The target is a peptidase M20 dimerisation domain-containing protein.

Target sequence: MTMTGKTLPAQRFHITLTGKGAHAARPHEGIDVIVIGSHIISALYALPGRHRQWTLGVTRITAGNSWNVLPQTAEIEGIVRSQDQYTDAQITTLIAGIAAGFGAETHVNWQPLSATEPGAPAWAL

Starting minibinder sequence: SNEPPGPGELLVSQKMGDPEDPATRRRVRRILRHLAKLPRDVLPIRRIIFDVEYSDGTRARYRLEKSGRVTETVDGRETEIDLAAPDQ

Folding the sequences together gives this model.
Amino acid sequence: MTMTGKTLPAQRFHITLTGKGAHAARPHEGIDVIVIGSHIISALYALPGRHRQWTLGVTRITAGNSWNVLPQTAEIEGIVRSQDQYTDAQITTLIAGIAAGFGAETHVNWQPLSATEPGAPAWAL
Amino acid sequence: SNEPPGPGELLVSQKMGDPEDPATRRRVRRILRHLAKLPRDVLPIRRIIFDVEYSDGTRARYRLEKSGRVTETVDGRETEIDLAAPDQ
């Protein structure tokens, strides 16, 4: 039923992006996971049908907490609402494909957005 | 920082090393350059905020506006940043 033209409930996504890190002694040998994340964000926003049949909002990127090592992980958070144009599995596959082009791995966690979610944008409720 | 981003804002945060190390500052500028290349004419991102906490406790907030203007705020002091300028 949810796959046949109905607007699906908004979902939160949480991408854990794991790239190659670098030690402080050789910081130039790592890839900044925030940079990889920016490419993922660009590709997600470039998907056809955005603004007409589905809405995406990426709101936060957080890289790790090591002071002297290029972070190996970043967390990317956002919200998606779709009229069944793209499933979470299709979006997850796209994210993984982009990350693989940079030698990085992803895990995507999908959670329903609560009807009382604090800070949710109006289009997501 | 746990502060939620405002409408149309993308919040990016990262801890960095010693702010007096030129390599640390070069990495911050490299990240800013990549964030500035996000295609904001198509994206619903009005402003990108990049929050940096350095190992000495210094905090810097960078604001990348849709116009291309970039500012740094440290201890309430705001300065304009030229990402095209050579490092250092």
């Amino acid at each position: 039923m949810t796959m046949t033209g109905k607007t699906l409930p908004a979902q939160r996504f949480h991408i854990t992006l794991t790239g190659k890190g670098a030690h402080a002694a050789r910081p130039h040998e790592g890839i900044d996971v925030i940079v990889i994340g920016s490419h993922i964000i660009s590709a997600l926003y470039a998907l056809p049908g955005r603004h007409r049949q589905w809405t995406l909002g990426v709101t936060r990127i957080t890289a790790g907490n090591s002071w002297n090592v290029l972070p190996q992980t970043a967390e990317i958070e956002g919200i998606v609402r779709s009229q069944d144009q793209y499933t979470d599995a299709q979006i997850t596959t796209l994210i993984a494909g982009i990350a693989a082009g940079f030698g990085a791995e992803t895990h995507v966690n999908w959670q329903p957005l609560s009807a009382t979610e604090p800070g949710a944008p109006a289009w997501a409720l | 920082s746990n502060e939620p981003p405002g409408p149309g804002e993308l919040l990016v945060s990262q801890k960095m090393g010693d702010p007096e190390d030129p390599a640390t500052r070069r990495r911050v500028r490299r990240i800013l350059r990549h964030l500035a290349k996000l295609p904001r004419d198509v994206l619903p991102i009005r402003r990108i905020i990049f929050d940096v906490e350095y190992s000495d406790g210094t905090r810097a907030r960078y604001r990348l506006e849709k116009s291309g203007r970039v500012t740094e705020t440290v201890d309430g002091r705001e300065t304009e940043i030229d990402l095209a300028a050579p490092d250092q």

All structures and binding effects described here are computed predictions; none comes from a measurement.

The first mutant is V12I+L35H, and the predicted verdict against the starting design is inconsequential. On the binder's first strand, I12 covers target I34 and I61 just as valine does. On its first helix, H35 trades leucine's slight contact with target I34 for a hydrogen bond to target S38, while binder L38 loses touch with that serine. Gains and losses may cancel, and the starting design remains the running best.

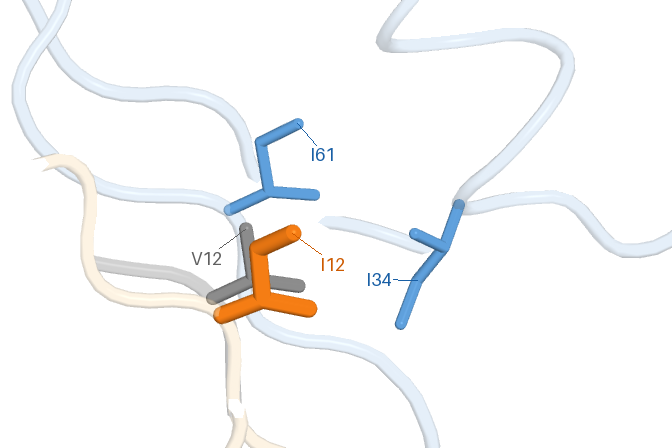
V12I beside target I34 and I61, with the old side chain in gray, the new one in orange and target residues in blue. These views use one predicted model apiece and draw its polar contacts as dashes; the description keeps to bonds found in a majority of the models.

The predicted binding outcome for L10N+M16W, compared with the running best, is a loss. Binder L10 lies across target strand residues V58, T59 and R60, whereas loop residue M16 only grazes target W67. The mutant cannot be placed reliably. Polar asparagine may cover the strand poorly, but the bulky tryptophan could also be responsible.

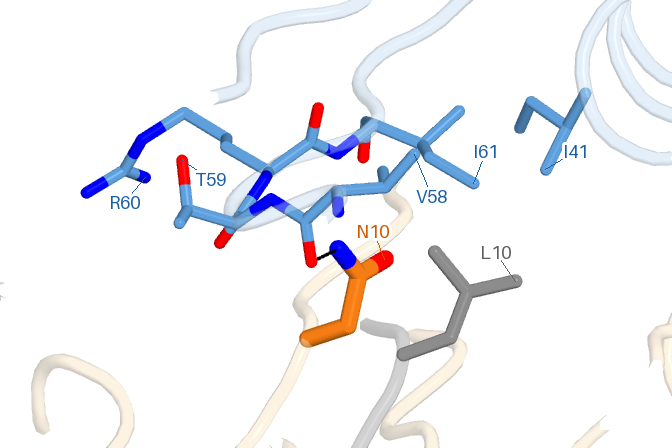
L10N with target I41, V58, T59, R60 and I61.

Given R27A+L38K, the mutant is expected to fall far short of the running best. Both positions are on the binder's first helix, where R27 meets target D32 and L70, and L38 meets target S38 and I41. No dependable pose emerges. Removing a positive charge beside an aspartate and adding one beside an isoleucine could each be costly.

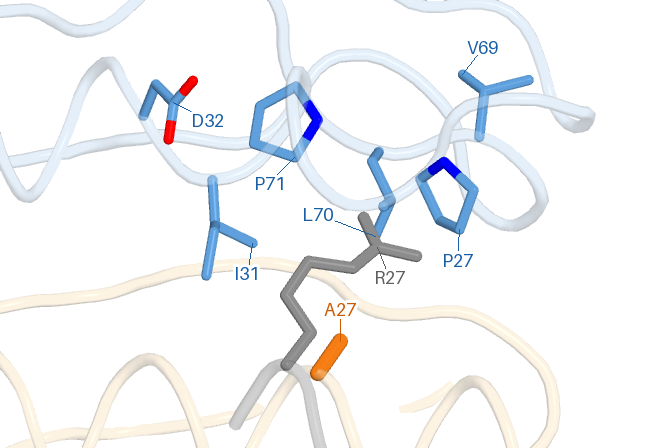
R27A with nearby target residues, including D32 and L70.

Once R27S is made, the modelled interaction with the target is undermined. This substitution stands alone, so binder position 27 matters in itself. The mutant's placement is uncertain, but a short, neutral serine presumably cannot replace arginine's reach to target L70 or its charge near target D32.

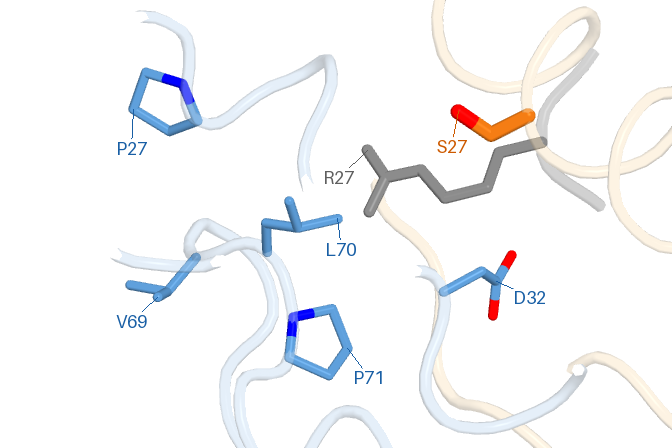
R27S with target P27, D32, V69, L70 and P71.

The binder is changed by E9N+R27N, and what follows for predicted binding is impairment. Strand position 9 brushes target T59 with either side chain. N27, however, keeps neither of arginine's contacts with target D32 and L70, and binder K15 loses target N65. Together with R27S, this points to the missing arginine as the likelier cause.

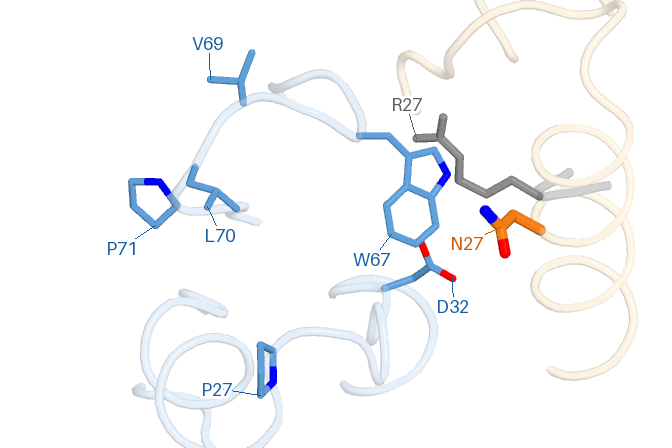
R27N among target residues including D32, W67 and L70.

For K15I+G17L, the computed verdict is strongly detrimental. K15, on the binder's first strand, rests against target N65 and W67, and loop residue G17 skims the same tryptophan. The mutant has no trustworthy pose. Branched isoleucine may fit poorly where a long, flexible lysine lies, or the loop may need glycine's freedom; the pair does not separate these explanations.

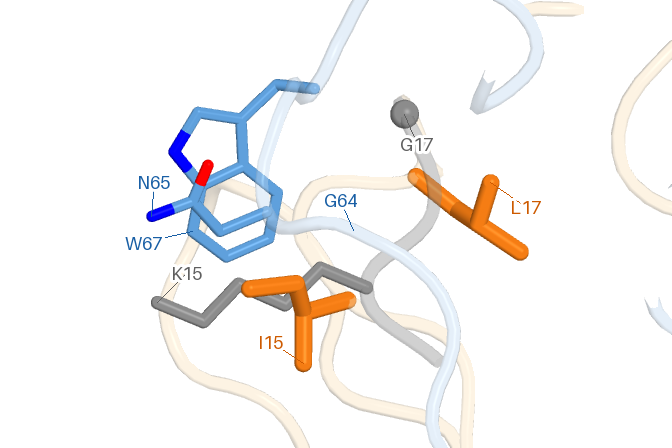
K15I+G17L laid onto the earlier design's pose, with target G64, N65 and W67.

Set against the running best, the predicted outcome for V42W+S55L is a gain. Binder loop residue V42 offers a backbone hydrogen bond to target R50, whereas W42 lies against target R50 and H51 and hydrogen-bonds to the histidine. In another loop, L55 gives up serine's contact with target W67, and binder L43 also loses target Y45. The broad indole ring is a plausible source of the gain, though neither substitution is tested alone. Both are carried forward.

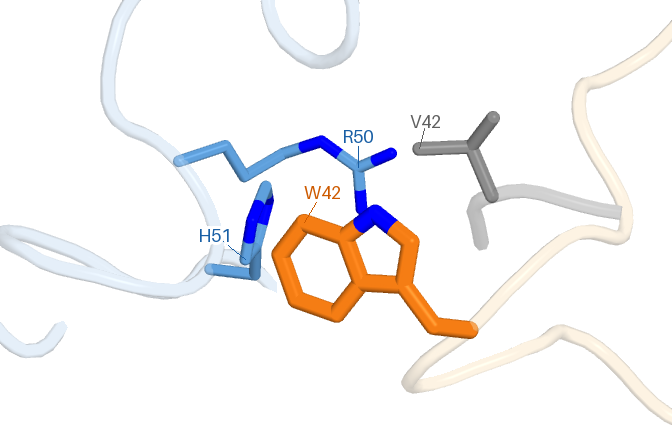
V42W with target R50 and H51, the earlier binder laid onto the mutant's pose.

With P44E, the mutant is expected to roughly equal the running best in binding. In the current design this loop proline has no stable partner, and glutamate only brushes target W123. Binder W42 shifts its packing from target H51 to Y45, and binder R30 loses its salt bridge to target D32. The substitution is not kept.

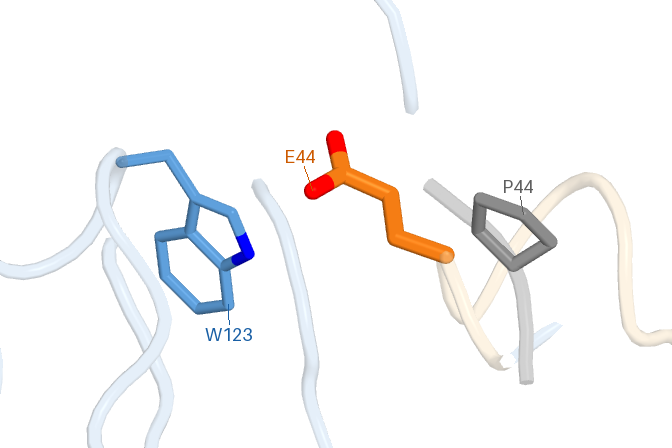
P44E with target W123.

Once Q14S is made, the predicted interaction is strengthened. Q14, on the binder's first strand, sits against target I34 and A63, while the smaller serine makes only glancing contact with those residues and target P71. Binder L43 regains target Y45. Less bulk may let the binder settle more comfortably, though the contacts alone do not explain the gain. Q14S joins the running best.

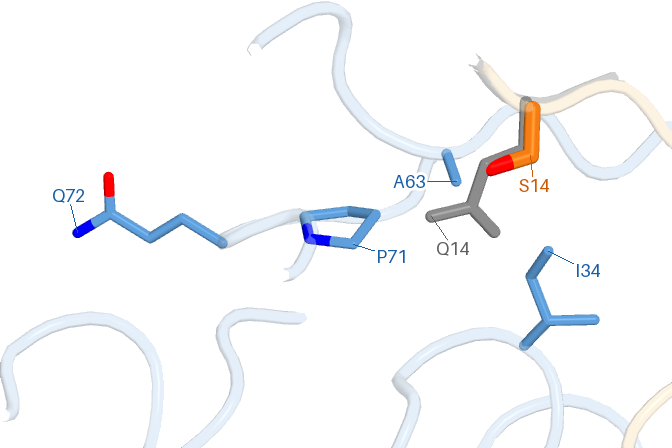
Q14S with target I34, A63, P71 and Q72.

The binder next takes L43P+P44E, and the predicted effect on binding is enhancement. Both original loop residues touch target Y45. P43 lets go of it, but E44 retains it and adds a salt bridge to target R50 and a hydrogen bond to target H51. Binder W42 gains a hydrogen bond to target S42, and binder L35 closes onto target I34.

Recall that P44E alone makes little difference in the earlier background. Proline at 43 may shape the loop so that its neighbours face the target, although Q14S is now present too. Both substitutions are carried forward.

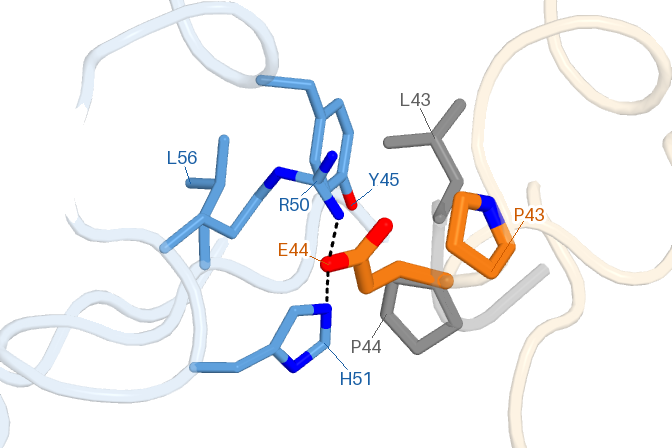
L43P+P44E with target Y45, R50, H51 and L56.

Given R27Y, binding is expected to fall well below that of the running best, where R27 now forms a salt bridge with target D32. Tyrosine keeps contact with target L70 and adds V69, but has no positive charge for the aspartate. Binder I31 also loses target D32, and binder L35 loses target I34. Aromatic packing appears to be a poor exchange for the charge pair.

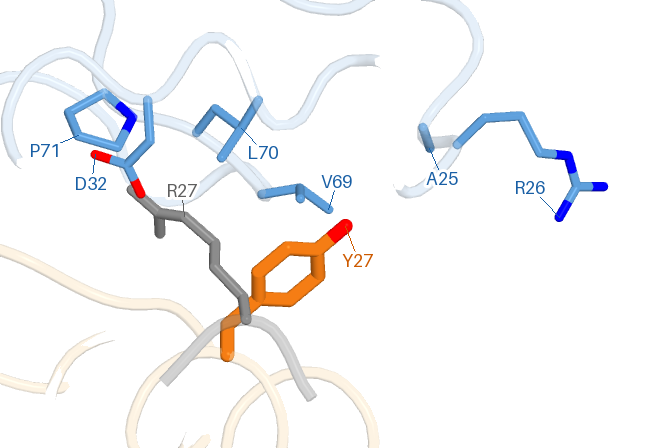
R27Y among target residues including D32, V69 and L70.

For P5H, the predicted verdict is inconsequential. P5, in the binder's N-terminal loop, leans on target T59, and histidine finds no lasting partner. That contact seems to contribute little, and the running best is unchanged.

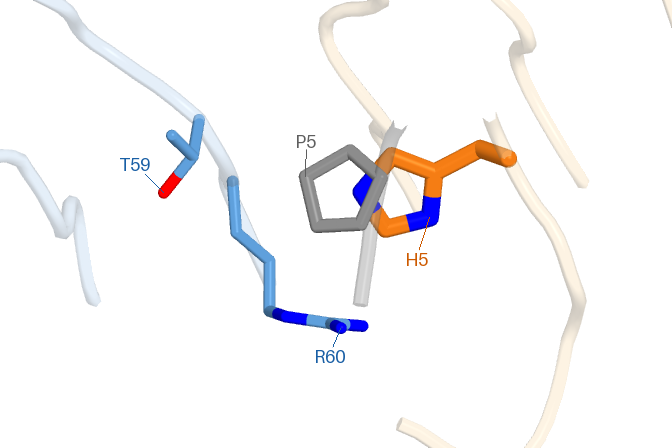
P5H with target T59 and R60.

The computed binding outcome for E9H+M16G is a loss. Both positions have only faint contacts before and after, 9 near target T59 and 16 near target W67. The larger changes are indirect: binder R27 and V28 replace K15 against target W67, and binder W42 and E44 lose their packing against target R50. Glycine may loosen the loop, but its effect cannot be separated from that of E9H.

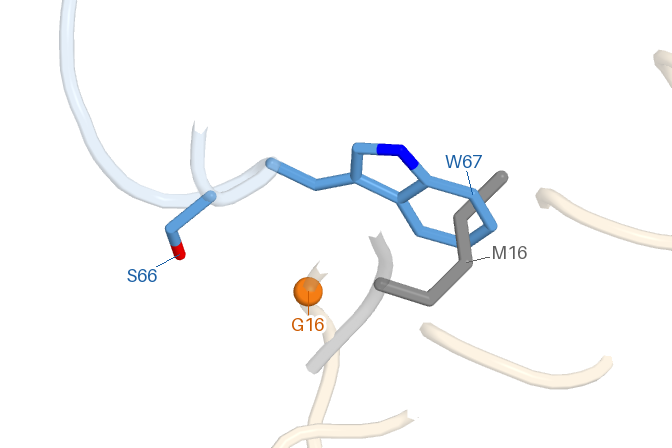
M16G with target S66 and W67, the earlier binder laid onto the mutant's pose.

With N2K+I31G, the mutant is expected to fall short of the running best. Near the N-terminus, position 2 loses only a marginal contact with target R60. Binder helix residue I31 covers target D32 and I34, whereas glycine scarcely reaches I34, and binder V12 loses that residue too. I31G is the likelier cause, since glycine removes nonpolar surface and tends to destabilise helices.

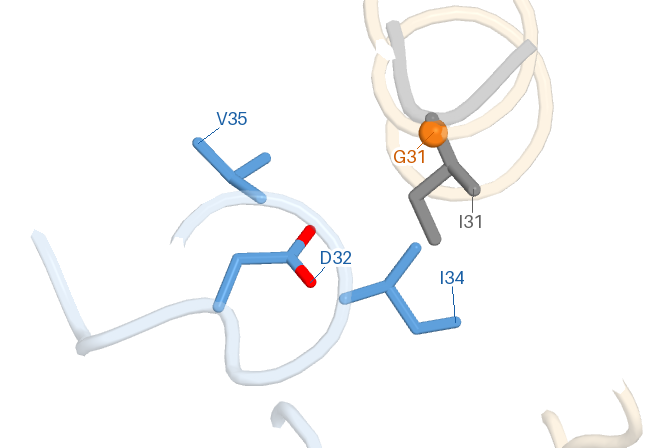
I31G with target D32, I34 and V35.

Once K15V is made, the predicted interaction is weakened. Lysine's contacts with target N65 and W67 disappear, and the binder adopts a different pose with V15 against target P27. Valine generally suits a strand, so the result suggests that lysine's length or charge helps position the binder at this target loop.

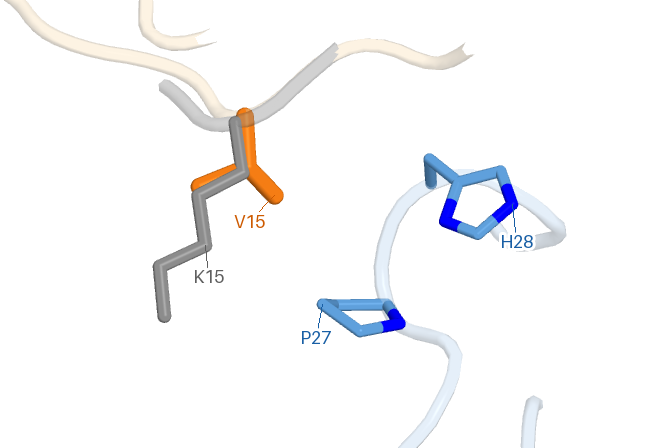
K15V with target P27 and H28, the earlier binder laid onto the mutant's pose.

The binder is changed by K15L+L38T, and severe impairment of binding is predicted. L15 makes backbone hydrogen bonds with target A63 and S66 but lacks lysine's contacts with N65 and W67. On the helix, the smaller, more polar T38 abandons target S38 and I41. Binder W42 takes up those two residues and leaves target A46 and R50. The new hydrogen bonds apparently cannot offset disruption at two sites.

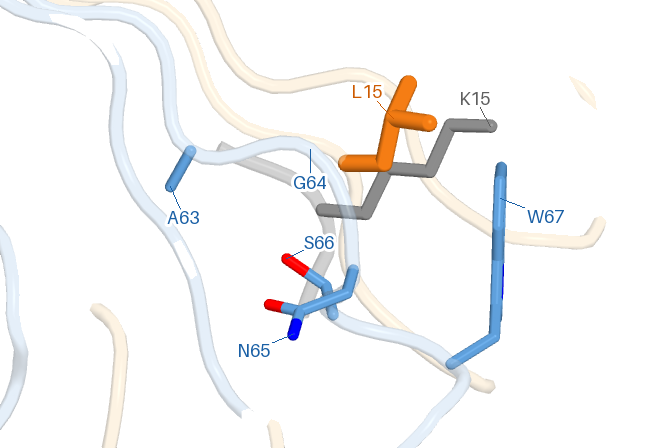
K15L with target A63, G64, N65, S66 and W67.

For R27F+F50Y, the modelled verdict is strongly detrimental. R27F removes the charge that pairs with target D32. F50Y, on the binder's second strand, adds a hydroxyl to a ring resting on nonpolar target I34. The new contacts cannot be assigned with confidence. The result echoes R27Y, although F50Y may contribute.

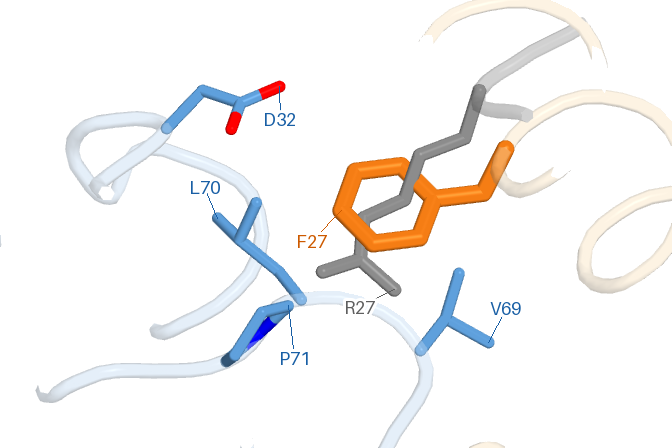
R27F with target D32, V69, L70 and P71.

Relative to the running best, the predicted outcome for L35F+P43A is a loss. Binder L35 contacts target I34, and phenylalanine extends this to S38 and I61. Its neighbours give way, however: binder V12 loses target I34, L38 loses target S38, and W42 loses its hydrogen bond to target S42. A43 drops proline's faint contacts with target R50 and H51. Crowding by the ring or a looser loop could explain the result.

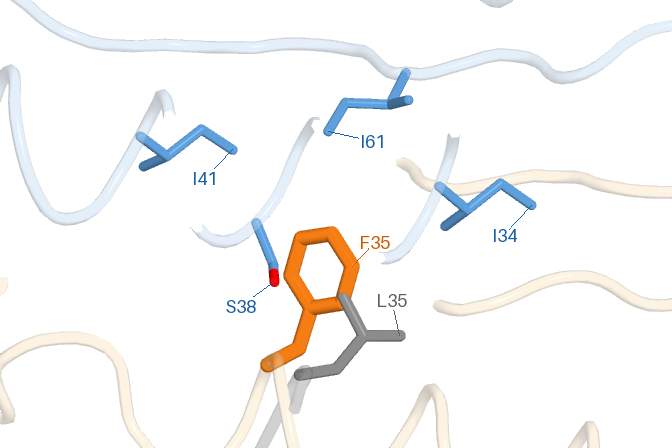
L35F with target I34, S38, I41 and I61.

Given N2D+E44M, the mutant is expected to bind about as well as the running best. Position 2 again loses its slight contact with target R60. M44 stays against target Y45 but gives up the salt bridge to R50 and the hydrogen bond to H51. Those polar bonds therefore seem dispensable, unless N2D compensates for them. Neither substitution is kept.

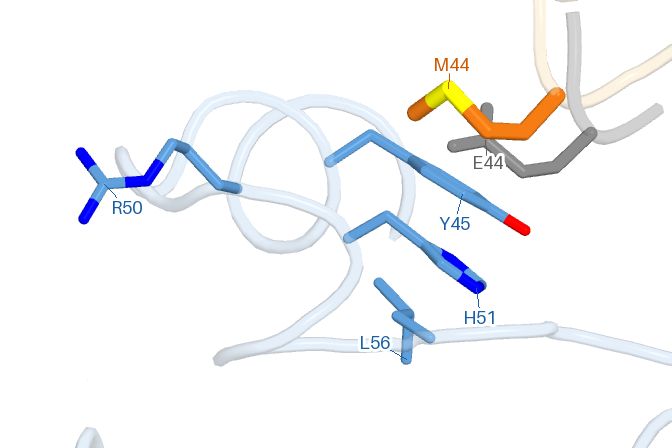
E44M with target Y45, R50, H51 and L56.

The best design overall carries Q14S+V42W+L43P+P44E+S55L. It is predicted to bind far better than the starting design, and its interface is modelled with confidence.

Final sequence: SNEPPGPGELLVSSKMGDPEDPATRRRVRRILRHLAKLPRDWPEIRRIIFDVEYLDGTRARYRLEKSGRVTETVDGRETEIDLAAPDQ

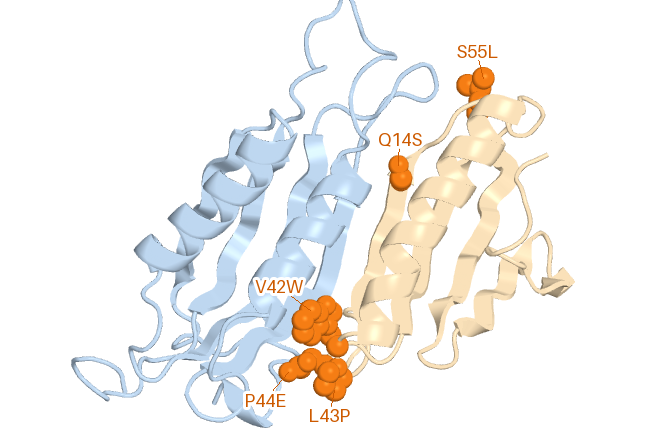
The whole final complex, with the target in pale blue, the binder in pale orange and side chains that differ from the start as orange spheres.

For this target, the predictions favor a binder that combines strand pairing, a packed helix and an engaged loop. Binder L11 and S13 pair through their backbones with target T59, I61 and A63. Beside them, the favored side chains are leucine at 10, valine or isoleucine at 12, a small serine at 14, and lysine at 15 against target N65 and W67. Every mutant with an aliphatic replacement for K15 is predicted to bind worse.

On the helix, the clearest preference is for R27 opposite target D32; mutants with small, neutral polar or aromatic residues there all fall behind. Binder I31, L35 and F50 gather around target I34, while binder L38 covers target S38 and I41. The predictions favor keeping these nonpolar and close to their present size, although that evidence comes from paired substitutions.

In the loop, they favor W42, P43 and E44 together, facing the target surface from S42 to H51. Methionine appears tolerated at 44, where it still reaches target Y45. L55 meets target W67 in the final model, but its own contribution is unresolved. The changes to avoid are removing R27 or K15 and, more tentatively, making position 10 polar, stripping the side chain from 31, enlarging 35, or placing a polar or charged residue at 38.